User: My target is a cyclin N-terminal domain-containing protein from Mucoromycotina: MLQTPTTADSPTTTSVCSRSPEALLSFTTTTATSLLPCSRQLIKHHRLPPLGQFIALVFGRCNLPASVCLVSLIYLHRLKLRLPRYARGDYDTPYRLFLAAILTASKFMSEGGTGLTSQMISQITDGLYTAKDVNLMERSFLGLMRYELWIDVDEVKLFLQENGSELEMELREVVMQDGVDWWKEL

The starting design is a 68-residue minibinder: SEREYELLYRTARIVLTWILDEDDPGERAELVELLEELNDLRIATAESPADRAYHARQAESLRRQAAR

Computed backbone of the complex, before any changes:
């Protein structure tokens, strides 16, 4: 959950406010489930927990800023639009794409390496995925995104206009300098 | 542009995290080549000699970190 800075007479920043962890979890689970059609994903009998429980575990252990969660959802939305109709996933593809999206979003938005690492993801998932697995997921994810990681504020506003009520997220404006992109202050 | 520079810089830093975690020399060398491509693209975004010098210094800094 992102903490919103207090208002000042200095430069303003734009921050993301998430008012419902439950709405975020539900929206993220639905998003990850919808990425690829795969009949084998419906016959889930292996040792993976249900996707919703997995995402809840990760969110509970990562303490991700709401802005990182929002950016990861926008990346997943873009991916869904780009995937060819013949693309097929494995039984754990929703889990892998979720992890890659949050890791990429965290790394892209962080300064000085303060965000998530593949080692942290491996620990958070109790070794279900090794750090090497996670690095390969991230490399594949960036390839699918064609390294197009930039998100304009207009895109964020459009995404929240369409989804913000269900997601219970909004942009909150604090004091910021003119012309500064929303993500540079995070 | 400044936006293009920032995108490429942050992408290069992500690639650096992969290099630092990669144990296989062949794979690491491929990732270093990717980093160098991103560095060259970042330097090319410069709109003045001062910006170009700054971008080149940043590229050298990332290159040194990758060599550890």

How does it sit?

Model: All structures and binding effects here are model predictions, with no assay behind them. Residues numbered above 100 are the target's; the others are the binder's.

Helix 1 provides most of the interface. R3, E6 and L7 gather around the target's W150, while L7, R10 and I14 lie against F108. Further along, W18 meets E138, R139 and L142, and D21 hydrogen-bonds to S118 and N135. Each round modifies the best design so far, the parent sequence.

User: What do R13N and D21S do to affinity?

Model: They lower predicted affinity sharply. In the parent, R13 only grazes G112 and G113, while D21 bonds to S118 and N135. Serine may be too short for those bonds, but the variant has no reliable pose to check.

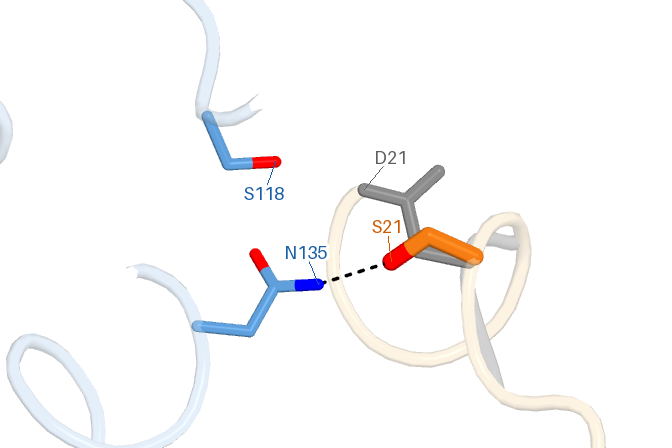
D21S beside target S118 and N135, with the old side chain gray, the new one orange and target residues blue. Only one of the repeated predictions is pictured each time, with dashes for its possible hydrogen bonds; the description keeps to bonds found in a majority of the models.

User: Suppose E2F and R13G go in. What happens to binding?

Model: Predicted binding decreases. Position 2 gains a faint contact with K184, and position 13 loses its light touch on the target loop. Glycine may also destabilize helix 1.

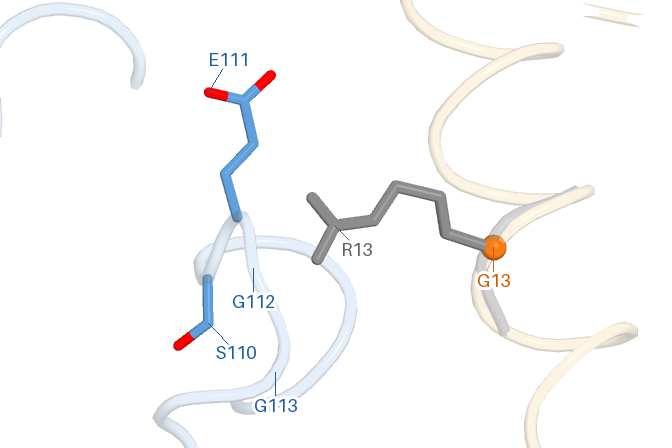
R13G near target residues S110 to G113.

User: Should we expect improvement from E4A and L7E?

Model: No, expect no meaningful change, so the parent stays. Position 4 has no lasting contact either way. E7 still lies against F108 and W150, and trades packing on L149 for hydrogen bonds to the backbone of L149 and W150, apparently an even exchange.

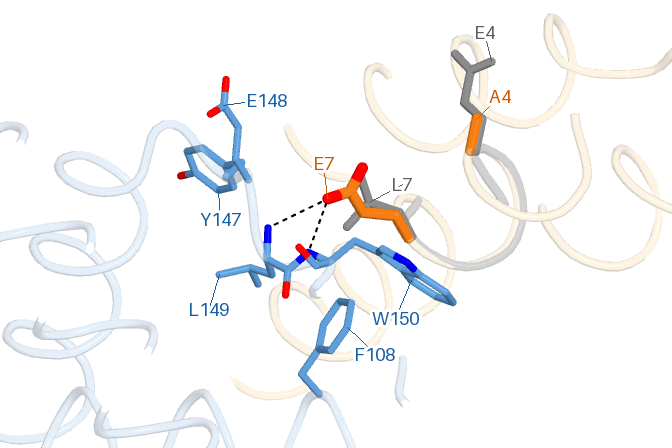
L7E and E4A, with target F108 and Y147 to W150.

User: Would I regret ordering L7I with T17I?

Model: Probably; predicted binding gets far worse, and no trustworthy pose emerges. Isoleucine cannot make T17's hydrogen bond to K107, and its branching may fit poorly where L7 meets F108, L149 and W150. Either substitution could be responsible.

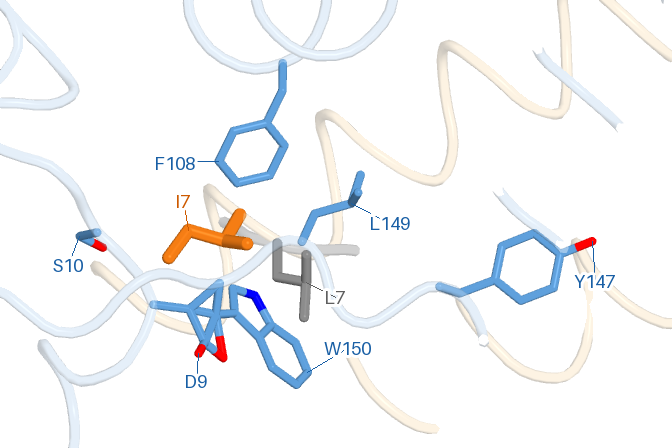
L7I with target F108, Y147, L149 and W150.

User: Where does R3P with R42A land relative to the parent sequence?

Model: Above it in the predictions, so both carry forward. P3 stays against W150 but gives up arginine's salt bridge to D152. Position 42, in helix 2, has no stable contact before or after. Elsewhere, R13 gains a hydrogen bond to the S110 backbone, which may help, though neither substitution can be credited alone.

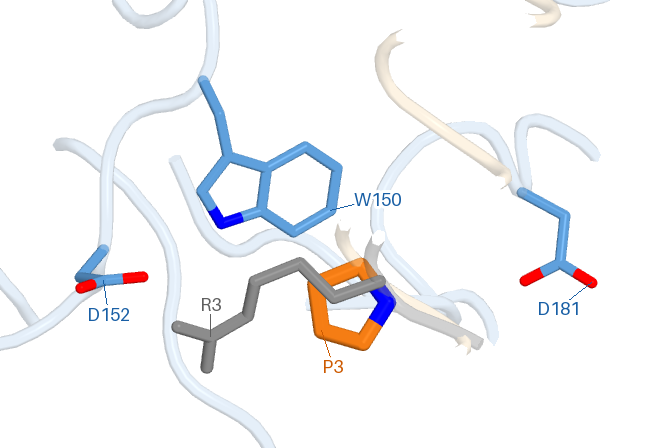
R3P with target W150 and D152.

User: Do E6Q and L7I sacrifice binding strength?

Model: Yes, a great deal of predicted strength. Position 6 leaves W150 and merely brushes E111, while I7 keeps F108 and W150 but loses L149. L7I now features in two steep declines, suggesting a poor fit, though neither isolates it.

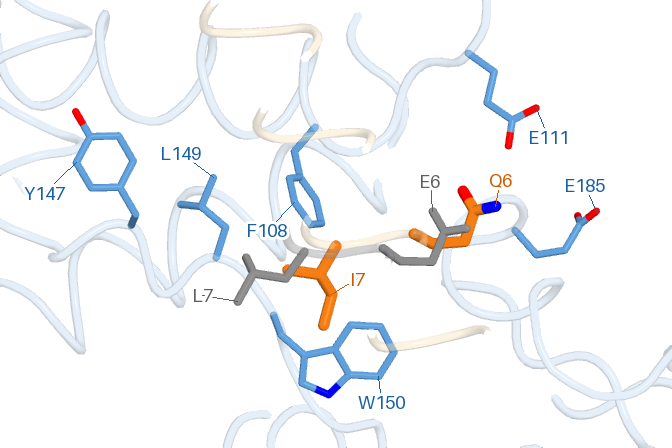
L7I and E6Q with target F108, E111, L149 and W150.

User: How do E2K and I14D affect affinity?

Model: Modelled affinity falls steeply, with no dependable pose. E2 has no regular partner, but I14 rests on K107 and F108. The likely cost is burying a charged aspartate where a hydrophobic side chain sits.

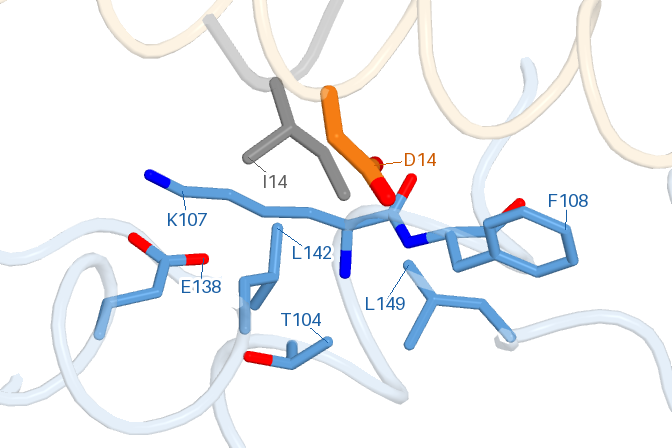
I14D laid onto the parent's pose, with target K107, F108 and L142.

User: What happens to binding with L7N and L38F?

Model: Predicted binding increases, and this becomes the parent sequence. N7 gives up leucine's packing on F108 and L149, keeps W150, and hydrogen-bonds to the backbone of Y147, L149 and W150. An amide both donates and accepts such bonds, which suits an exposed loop. In helix 2, F38 reaches Y147 where leucine has no stable contact, and I14 also gains L142. Both substitutions may contribute.

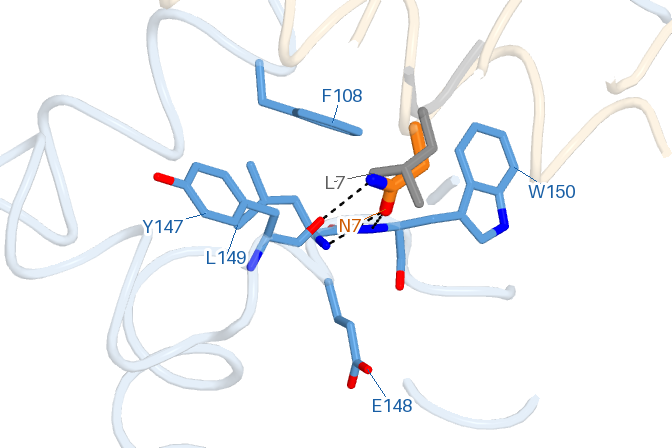
L7N beside target F108 and Y147 to W150.

User: Would P3K and R10W improve the binder?

Model: No, expect a large decline. K3 scarcely reaches W150. W10 lies against F108 and W150 but lacks arginine's hydrogen bond to the F108 backbone. The bonds from N7 to Y147 and R13 to S110 also vanish, so the bulky ring may disturb its neighbors.

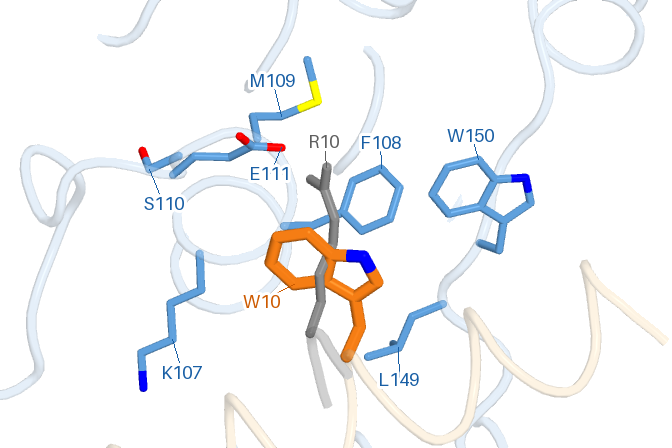
R10W with target F108, S110 and W150.

User: Would I regret ordering E6I with L31I?

Model: Not really; predicted binding is about unchanged, and the parent stays. I6 rests on W150 as glutamate does. In helix 2, I31 meets R139 more fully than leucine, while I14 loses L142.

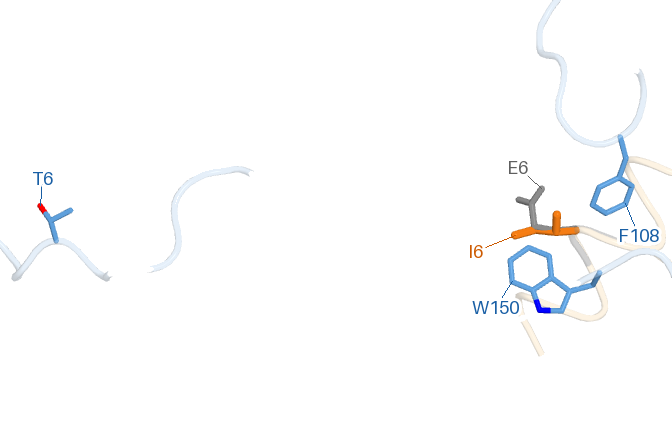
E6I with target F108 and W150.

User: Where does the L31F and F38V variant land?

Model: Below the parent, by prediction. F31 makes fuller contact with R139, and E22 gains a salt bridge there, but the smaller V38 loses Y147. Contacts from R13 to S110, I14 to L142 and W18 to N135 also go, and these losses seem to outweigh the gains.

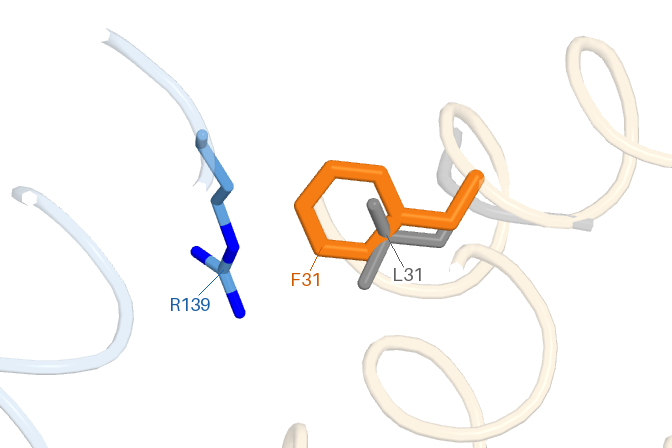
L31F beside target R139.

User: Do N7E and W18R sacrifice strength?

Model: Yes, the computed loss is large, and the binder shifts. E7 retains W150 packing but none of asparagine's backbone bonds. R18 still meets E138, R139 and L142 and bonds to Y147, but brings a positive charge close to R139. That repulsion plausibly hurts, despite a new salt bridge from E27 to R139.

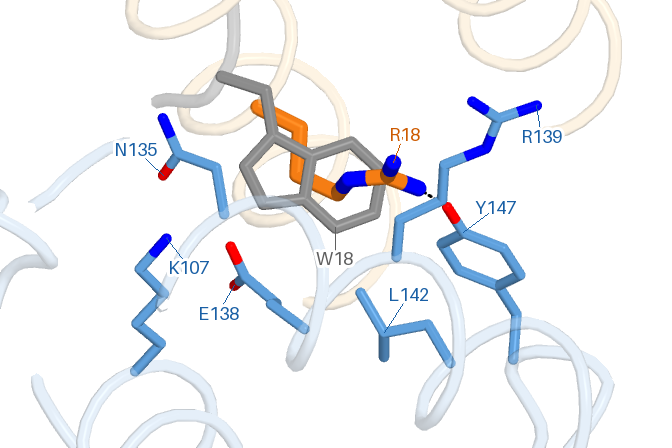
W18R with target E138, R139, L142 and Y147.

User: What do F38Q and A53E do to affinity?

Model: Nothing meaningful; predicted affinity holds steady, and neither is kept. Q38 lies against Y147 as phenylalanine does, suggesting that reach matters more than aromaticity. Position 53, in helix 3, makes no lasting contact in either form.

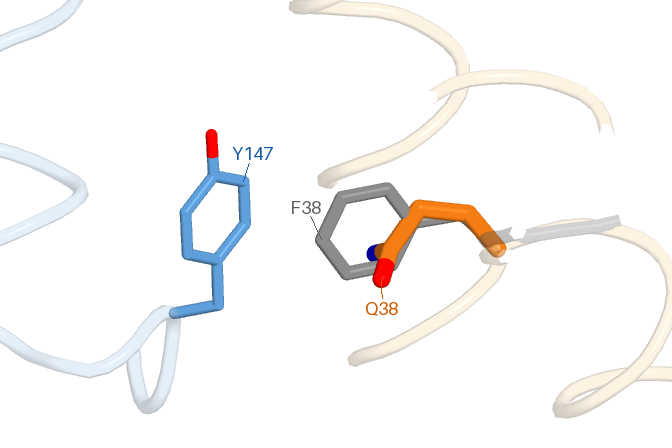
F38Q beside target Y147.

User: Suppose P3I and W18H go in. What happens?

Model: Binding is predicted to decrease. I3 keeps the W150 contact. H18 hydrogen-bonds to E138 and R139, but the smaller ring misses L142. N7 also loses its bonds to Y147 and L149, so the cost may be spread along helix 1.

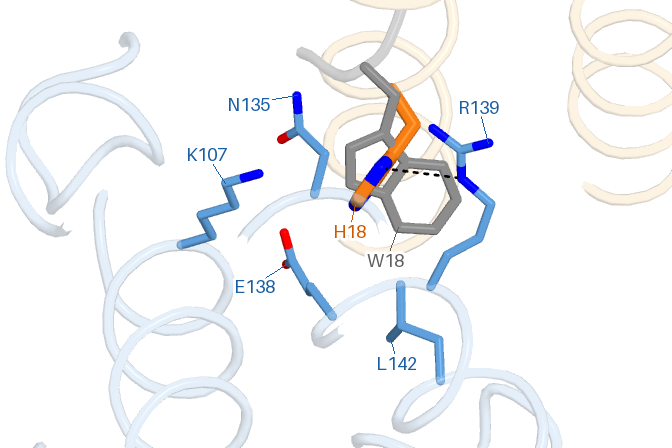
W18H with target N135, E138, R139 and L142.

User: Should we expect P3R and T11I to improve things?

Model: No, expect no meaningful change, leaving the parent in place. R3 keeps W150 and restores the D152 salt bridge, and I11 adds L149 to threonine's Y147 contact, while I14 loses L142. The contacts don't clearly explain why these additions bring no benefit.

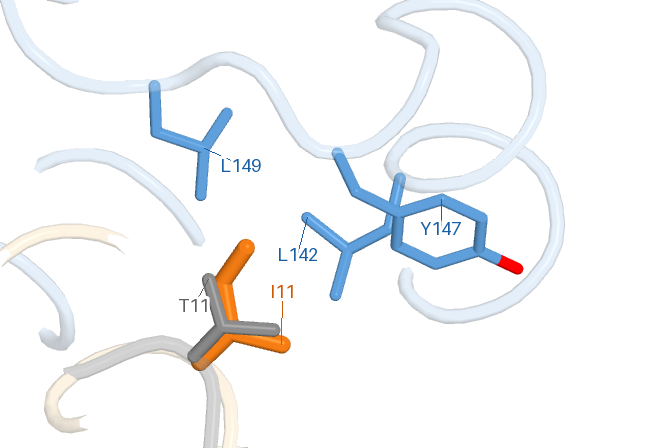
T11I with target L142, Y147 and L149.

User: Is P3F with R10M something I'd regret ordering?

Model: Probably; modelled binding gets much worse. F3 stays on W150 and M10 on F108, but methionine's side chain cannot donate arginine's hydrogen bond to the backbone. R13 loses S110 and I14 loses F108 as well. Packing alone seems insufficient at position 10.

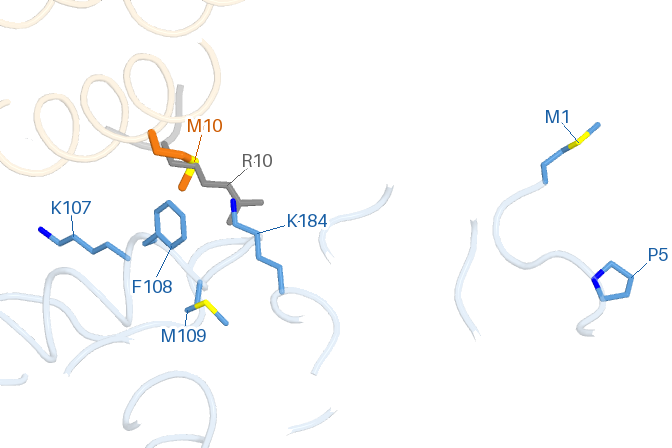
R10M with target K107, F108 and M109.

User: Which design comes out best overall?

Model: The one carrying R3P, L7N, L38F and R42A, which has a confidently modelled interface and is predicted to bind better than the start: SEPEYENLYRTARIVLTWILDEDDPGERAELVELLEEFNDLAIATAESPADRAYHARQAESLRRQAAR

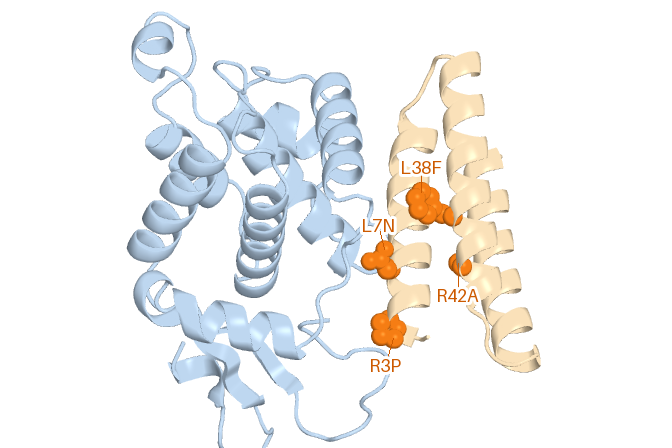
The final complex, with the target pale blue, the binder pale orange and side chains that differ from the start as orange spheres.

User: What does this target want from a binder?

Model: The predictions favor a helix that hydrogen-bonds to the target's exposed backbone while covering the hydrophobic side chains nearby. Because the substitutions come in pairs, each position's preference is an inference.

For the backbone bonds, they favor asparagine at 7 facing the Y147 to W150 loop, arginine at 10 facing F108, and arginine at 13 facing S110. For packing, they favor a hydrophobic residue at 14 against K107 and F108, tryptophan at 18 spanning E138 to L142, and a side chain at 38 that reaches Y147, such as phenylalanine or glutamine. Polar T17 and D21 look worth keeping for their bonds to K107, S118 and N135. Positions 3, 6, 11 and 31 appear to allow some variation.

The predictions argue against isoleucine at 7, losing the backbone bond at 10, glycine at 13, a negative charge at 14, a smaller ring or positive charge at 18, and a short side chain at 38.